# Editing a nanobody against FlhD

The target is the flagellar transcriptional regulator FlhD from Ralstonia pickettii.

Target sequence: MDTQDIVSEISELNLTYLMLAQQMLAKDRDAALFRLGISEELADILLTMSPAQIVKLASTNMMLCRFRFDDHAILGLVTQPHRDKGLQQSQMSILLARQAVEQIS

Starting nanobody, numbered sequentially rather than by an antibody scheme: ELQLVESGGGLVQAGGSLTVSCAASGFVRGIPYSGWSRQAPGKERELVAAIIRRGNAMYADTVKGRFTISRDNAKNTLYLQMNSLKPEDTAMYYCAKFAYENLRFVEYWGQGTQVTVSG

The predicted pose of the binder on its target:
Amino acid sequence: MDTQDIVSEISELNLTYLMLAQQMLAKDRDAALFRLGISEELADILLTMSPAQIVKLASTNMMLCRFRFDDHAILGLVTQPHRDKGLQQSQMSILLARQAVEQIS
Amino acid sequence: ELQLVESGGGLVQAGGSLTVSCAASGFVRGIPYSGWSRQAPGKERELVAAIIRRGNAMYADTVKGRFTISRDNAKNTLYLQMNSLKPEDTAMYYCAKFAYENLRFVEYWGQGTQVTVSG
């Protein structure tokens, strides 16, 4: 996969993410904030964006979404030999909910 | 390299329906989205509908609920079904595709097809 293909895939992922985020926010703002891990200010901006604005934002060579969790604790839960996948999923949701909301500067 | 040809425009009375289509030919890699834009005299071009590769669609508020974008991948054709047409929908309608080429994003469009809504 060359650079042109990579950037095209990034743009498509960005579009998918933004469209989903907007849909989630429109359906249930509080649930969307929890699942997206974004600030209320960013959520309000995303919710009001036009299709042209979404396409313009998505058309970049950089991933707009980033790894939500930042440490080995969460990755350790996923990569460990497991006994109970239901518990593993619950622990991951708890850890993600405790992470700081992304700040807009 | 990519060529887009719009067709299906015409004169229609208010409240009517019309479908425009866009045939694509040539090779283009990695198109994240395809869409329909329109431009009325004296106005800026507006992206009214877009569909991404996986099939999700988005619409401008001005056409939501009245317009439907779809595609036929076997025919390499993009469609815009326009219902409940209003005089304000009168515009030249352009098929648009967006690709990353030569280290930049390039928008491809055809020559457009005129839609005129009377009444």
């Amino acid at each position: 996969m060359d650079t042109q293909d990579i950037v095209s895939e990034i743009s498509e992922l960005n579009l998918t993410y933004l469209m989903l985020a907007q849909q989630m926010l429109a359906k249930d703002r509080d649930a969307a904030l929890f699942r997206l891990g974004i600030s209320e200010e960013l959520a309000d901006i995303l919710l009001t964006m036009s299709p042209a604005q979404i396409v313009k934002l998505a058309s970049t060579n950089m991933m707009l979404c980033r790894f939500r969790f930042d440490d080995h604790a969460i990755l350790g839960l996923v990569t460990q030999p497991h006994r109970d996948k239901g518990l593993q999923q619950s622990q991951m949701s708890i850890l993600l909910a405790r992470q700081a909301v992304e700040q807009i500067s | 390299e990519l060529q887009l040809v719009e067709s299906g425009g015409g004169l229609v009375q208010a409240g009517g329906s019309l479908t425009v289509s866009c045939a694509a030919s040539g090779f283009v890699r990695g198109i994240p989205y395809s869409g329909w834009s329109r431009q009325a005299p004296g106005k800026e071009r507006e992206l009214v509908a877009a569909i991404i590769r996986r099939g999700n669609a988005m619409y401008a508020d001005t056409v939501k609920g009245r317009f439907t974008i779809s595609r036929d991948n076997a025919k390499n054709t993009l469609y815009l079904q326009m219902n409940s047409l209003k005089p304000e929908d009168t515009a030249m309608y352009y098929c648009a595709k967006f690709a990353y080429e030569n280290l930049r994003f390039v928008e491809y469009w055809g020559q457009g097809t005129q839609v005129t809504v009377s009444g």

All structures here are modeled, and every effect on binding is an estimate that no experiment has tested.

## 1. What does F98A do in CDR3?

The binder's Phe98 rests against target Ser59, and alanine cuts its side chain back to a methyl group. The predicted loss is large, and the starting design remains the current lead. No reliable binding pose emerges. The ring's modest contact hardly explains this, so it may also support the shape of the loop.

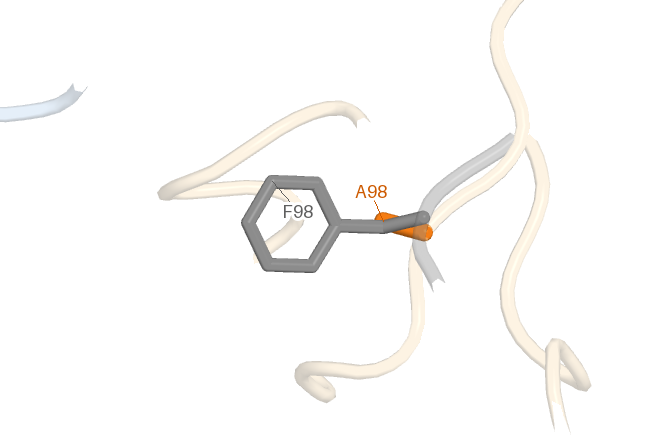
F98A, with the old binder laid onto the new pose, the old side chain gray and the new one orange; target residues, blue in close-ups, are too distant to be drawn here. Here and below, any dashes link polar atoms that lie close in one sampled model; the text follows the consensus of the predictions, so the two can differ.

## 2. How does Y100W fare?

Tyr100 in CDR3 lies against target Gln4 and Val7, with a backbone hydrogen bond to Gln4. Tryptophan is predicted to be harmless but no better, and is not kept. It preserves that bond, reaches target Ser8 and Thr60, and hydrogen bonds to Ser11 and the Val7 backbone. Contacts lost by binder Ile52 and Phe98 may offset these additions.

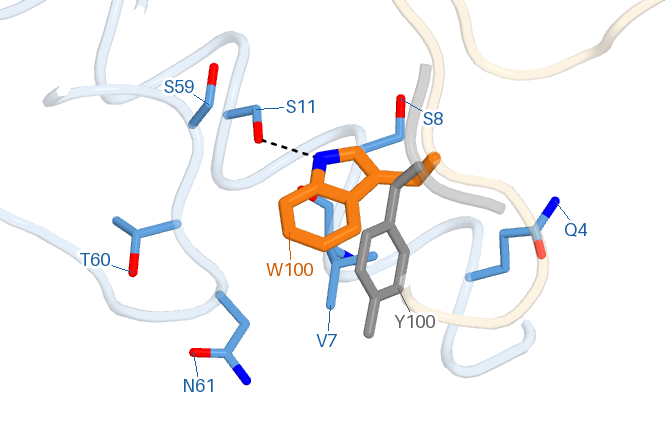
Y100W among target residues including Gln4, Val7, Ser8, Ser11 and Thr60.

## 3. What comes of R29K+N56F?

Arg29 in CDR1 forms salt bridges with target Asp2 and Asp5, while Asn56 in CDR2 only grazes Met19. The model sees essentially no change, so the current lead stands. Lys29 holds only the Asp5 bridge, and Phe56 meets target Thr16. The edits could be canceling each other, or each could matter little here.

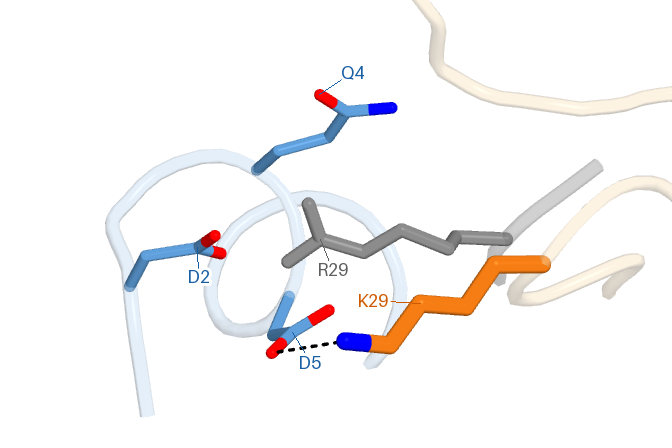
R29K beside target Asp2, Gln4 and Asp5.

## 4. How does R29H compare?

This edit replaces the arginine bridging target Asp2 and Asp5 with a shorter, mostly uncharged ring. It is predicted to be tolerated, without a gain, and Arg29 stays. His29 sits against target Gln4 and Asp5 and hydrogen bonds to Asp5, which plausibly compensates for the missing salt bridges.

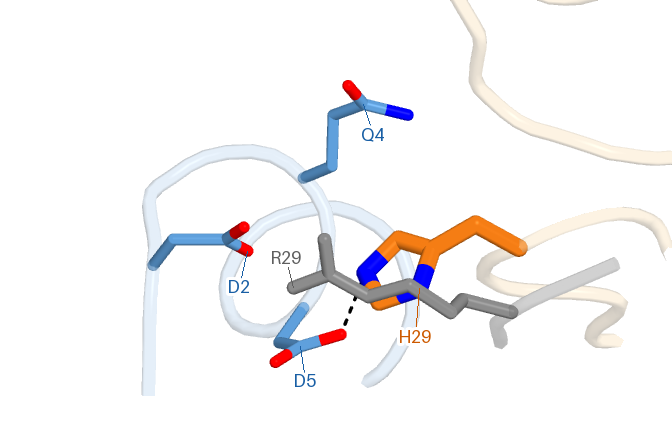
R29H with target Asp2, Gln4 and Asp5.

## 5. What happens with Y33F+I52T?

Tyr33 in CDR1 touches target Leu15 and Val55, and Ile52 in CDR2 covers Leu15, Thr16 and Met19. Together the edits are predicted to be helpful, and this design becomes the current lead.

Phe33 keeps the old contacts and adds target Ser11. Thr52 trades Thr16 for Glu12, and nearby binder Arg54 gains salt bridges to Glu9 and Glu12. A smaller, more polar residue at 52 may let CDR2 settle against these acidic side chains, although neither edit is tested alone.

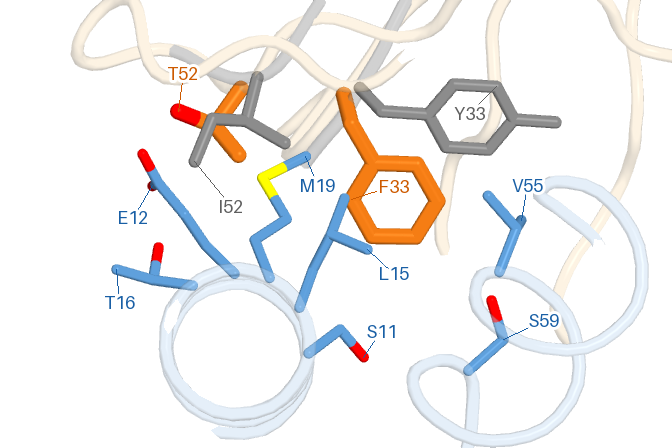
Y33F+I52T with target residues including Ser11, Glu12, Leu15, Met19 and Val55.

## 6. What is the effect of G30N?

Gly30 in CDR1 has no side chain and hydrogen bonds to target Ser8 through its backbone. With asparagine, the design is about as likely to bind, by the model, and is set aside. Asn30 contacts target Gln4 and Ser8 and hydrogen bonds to Asp5, perhaps just exchanging one polar interaction for another.

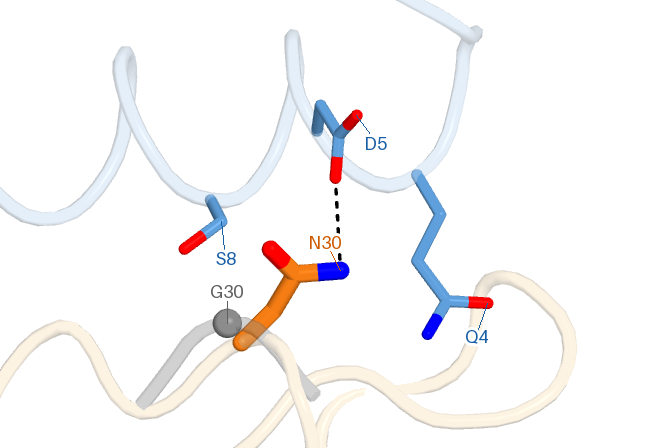
G30N near target Gln4, Asp5 and Ser8.

## 7. What does F33S change?

The binder's Phe33 lies across target Ser11, Leu15 and Val55. Serine is predicted to be harmful here, so the ring stays. Ser33 barely reaches target Glu12 and Leu15, and binder Arg29 loses its salt bridges. A small polar side chain probably leaves the hydrophobic surface of Leu15 and Val55 poorly covered.

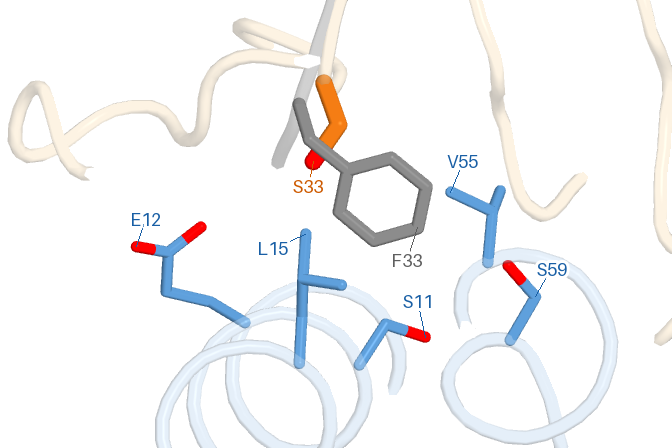
F33S facing target Ser11, Glu12, Leu15, Val55 and Ser59.

## 8. How does R29N+T52Y play out?

These edits shorten the binder residue that pairs with target Asp2 and Asp5 and enlarge the one against Glu12, Leu15 and Met19. By the model, the design is far less likely to bind, and it is dropped. It cannot be placed on the target with confidence. Tyrosine may crowd the helix while asparagine gives up charge attraction, but their shares cannot be separated.

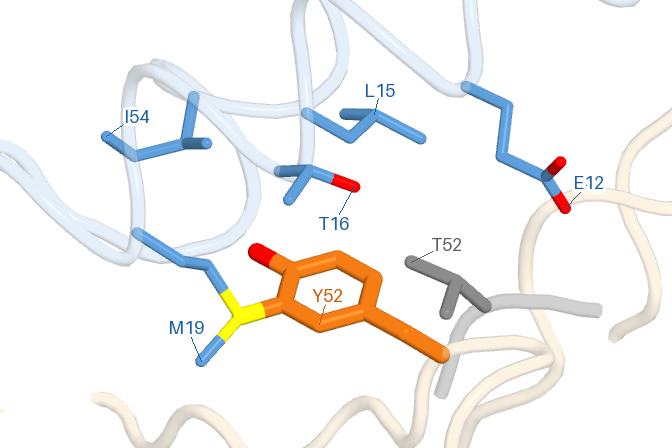
T52Y with target Glu12, Leu15, Thr16, Met19 and Ile54.

## 9. What follows from R53H?

Arg53 in CDR2 forms salt bridges with target Glu9 and Glu12 and also lies along Glu12. Histidine brings a predicted loss and is not adopted. Only a backbone hydrogen bond to Glu12 survives at this position, and binder Arg29 loses its bridges too. This acidic patch appears to need arginine's reach and positive charge.

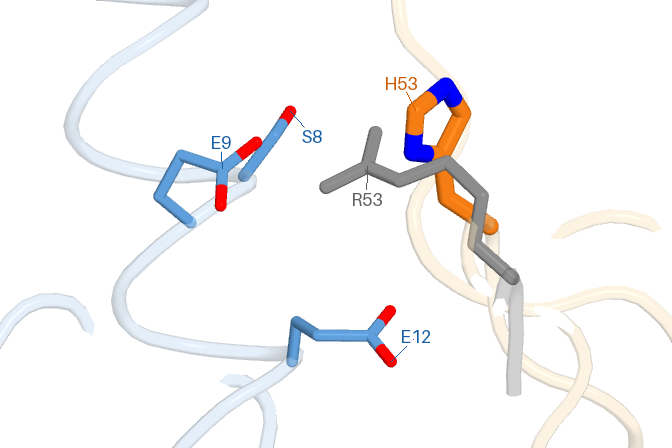
R53H beside target Ser8, Glu9 and Glu12.

## 10. What does T52H do in CDR2?

The binder's Thr52 sits against target Glu12, Leu15 and Met19. The edit is predicted to be damaging, leaving the current lead in place. His52 hydrogen bonds to target Ser11 and the backbones of Ser8 and Glu12, but leaves Leu15 and Met19, and binder Pro32 loses contacts. New hydrogen bonds, which must compete with water, apparently do not repay the lost packing.

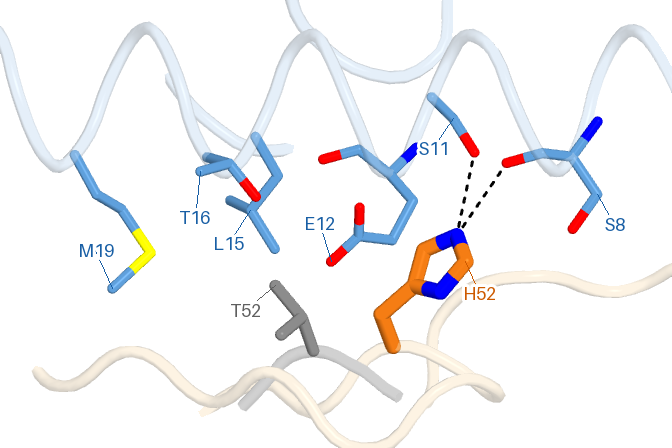
T52H among target Ser8, Ser11, Glu12, Leu15, Thr16 and Met19.

## 11. How does G30N+F33Y fare?

In the current lead, the Gly30 backbone bonds to target Ser8, and Phe33 touches Ser11, Leu15 and Val55. The pair of edits gives a predicted gain, and both are carried forward.

Asn30 keeps the Ser8 bond and adds one to target Asp5. Tyr33 retains the ring's contacts, adds Glu12 and hydrogen bonds to the side chain and backbone of Ser59. Since G30N alone made no difference, the restored hydroxyl probably matters, possibly in concert with Asn30. That also hints that design 5 owed its gain to I52T.

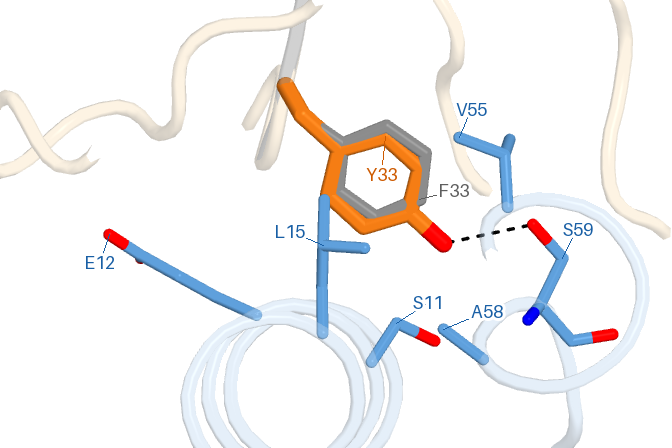
F33Y with target Ser11, Glu12, Leu15, Val55, Ala58 and Ser59.

## 12. What comes of R29Y+A57H?

The binder's Arg29 pairs with target Asp2 and Asp5, while Ala57 in CDR2 only brushes Met19 and Gln23. The model suggests the edits are probably harmful, and neither is kept. Tyr29 hydrogen bonds to Asp5, and His57 stays marginal. Binder Asn30 loses its bonds to Asp5 and Ser8, so a disturbed CDR1 may be responsible.

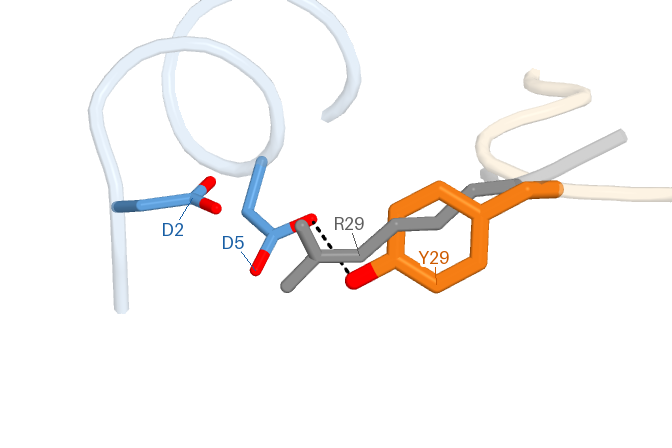
R29Y next to target Asp2 and Asp5.

## 13. What happens with R29N+E101S?

Arg29, the binder's link to target Asp2 and Asp5, now changes along with Glu101, a CDR3 residue at the fringe of target Gln4. This design is less likely to bind, by the model, so the current lead holds. Both new residues only skim Gln4, while binder Asn30 and Tyr33 lose their hydrogen bonds to Asp5 and Ser59, respectively. A looser hold on the aspartates is a plausible cause, though E101S may contribute.

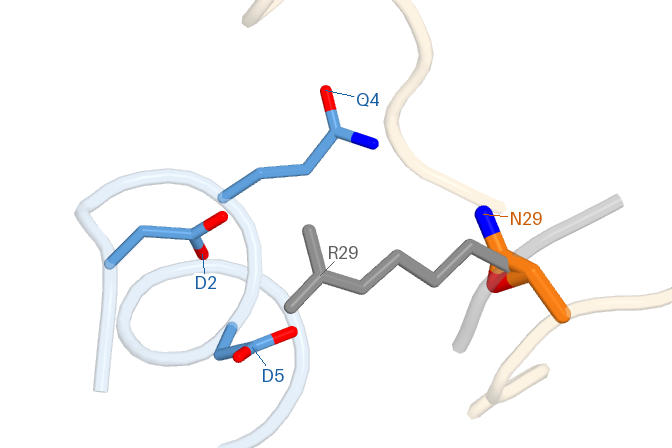
R29N with target Asp2, Gln4 and Asp5.

## 14. What does N56F do alone?

The binder's Asn56 makes only glancing contact with target Thr16 and Met19. Phenylalanine is predicted to be advantageous and joins the current lead. Its ring spreads over target Thr16, Met19, Leu20 and Gln23, probably burying enough nonpolar surface to outweigh hydrogen bonds lost in CDR1.

In design 3, the same ring reached only Thr16 and brought no gain. Either R29K masked its benefit there, or the edits adopted since then position it better.

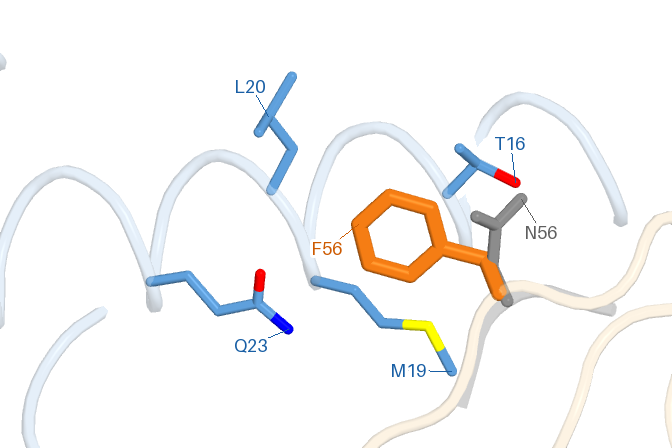
N56F against target Thr16, Met19, Leu20 and Gln23.

## 15. How does Y100L+F105A compare?

In CDR3, Tyr100 contacts target Gln4 and Val7, and Phe105 spans Val7, Ser11, Ser59 and Thr60. Replacing both rings is predicted to be severely damaging, and the design is discarded. Leu100 still touches Gln4 and Val7 and adds Ser8, but Ala105 scarcely reaches Ser59. Binder Thr52 and Phe56 also lose contact with Met19. The gap left at 105 is a likely cause, though the pairing prevents firm attribution.

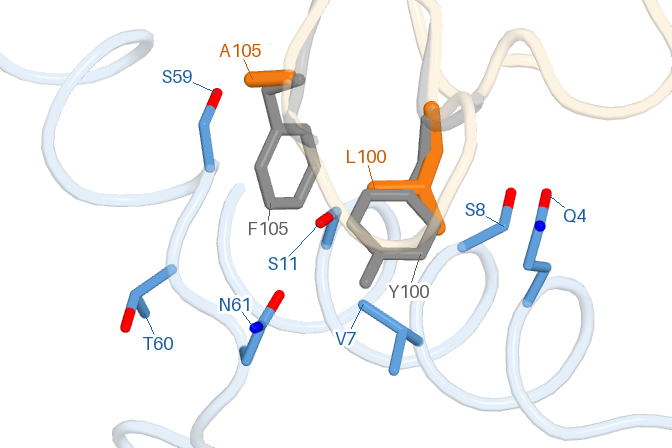
Y100L+F105A with target residues including Gln4, Val7, Ser11, Ser59 and Thr60.

## 16. What is the effect of F56L?

The binder's Phe56 covers target Thr16, Met19, Leu20 and Gln23. Leucine is predicted to be tolerated but offers no advantage, so phenylalanine stays. Leu56 contacts just Thr16 and Met19, suggesting that hydrophobic cover of this part of the helix matters more than an aromatic ring.

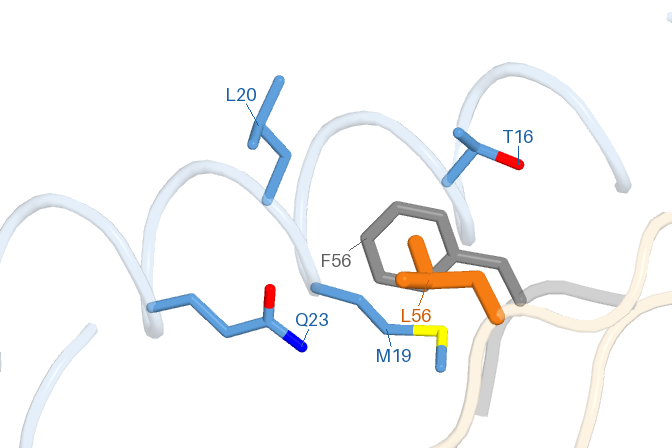
F56L beside target Thr16, Met19, Leu20 and Gln23.

## 17. What does N30H+F105S change?

The binder's Asn30 hydrogen bonds to target Asp5 and touches Ser8, while Phe105 lies against Val7, Ser11, Ser59 and Thr60. A large predicted loss follows, and both edits are left behind. The pose is too uncertain to read contacts from. As in design 15, removing the Phe105 ring may be the problem, but His30 could share the blame.

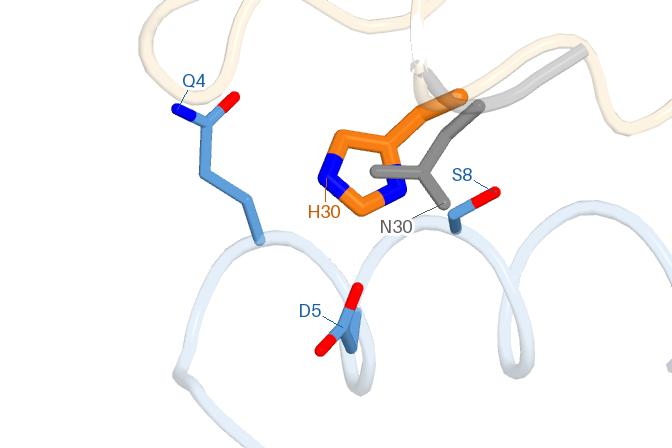
N30H near target Gln4, Asp5 and Ser8.

## What does FlhD want from a binder?

The best design overall is design 14, which carries G30N+I52T+N56F, with position 33 back at its original tyrosine. By the model, it is far more likely to bind than the starting nanobody, and its interface is predicted with moderate confidence.

Final sequence: ELQLVESGGGLVQAGGSLTVSCAASGFVRNIPYSGWSRQAPGKERELVAAITRRGFAMYADTVKGRFTISRDNAKNTLYLQMNSLKPEDTAMYYCAKFAYENLRFVEYWGQGTQVTVSG

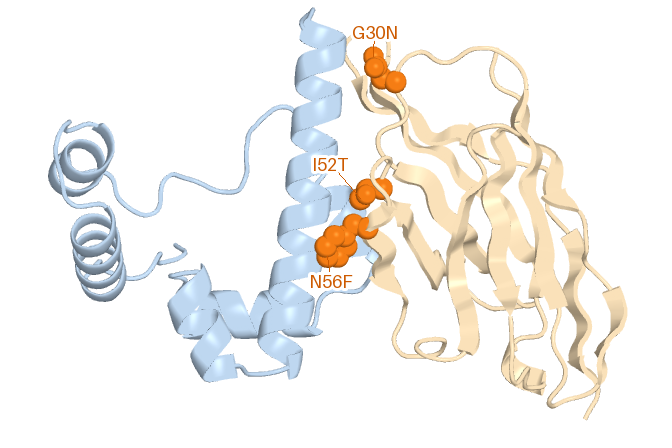
The whole final complex, with the target pale blue, the binder pale orange and the side chains that differ from the start as orange spheres.

The predictions favor positive charge facing the target's acidic residues: binder Arg53 and Arg54 at Glu9 and Glu12, and Arg29 at Asp2 and Asp5. Position 29 has some latitude, accepting histidine and, alongside N56F, lysine. Asn30 adds a hydrogen bond nearby, though it shows no benefit alone.

They also favor broad cover of the target's nonpolar surface. Binder position 33 suits an aromatic ring over Leu15 and Val55, with tyrosine preferred when Asn30 is present. Position 52 suits a compact residue such as threonine, and 56 a hydrophobic one, phenylalanine or leucine, over Thr16 and Met19. In CDR3, the favored designs keep Phe98, Phe105 and an aromatic residue at 100. Framework Leu47 and CDR2 Met58 cover the area around target Pro51, but neither is tested by an edit.

The modeled results argue against shrinking the binder's rings at 33, 98 and probably 105, putting a bulky ring at 52, or giving up the charge at 53. Asparagine and tyrosine at 29 also look risky, although both appear only in paired edits.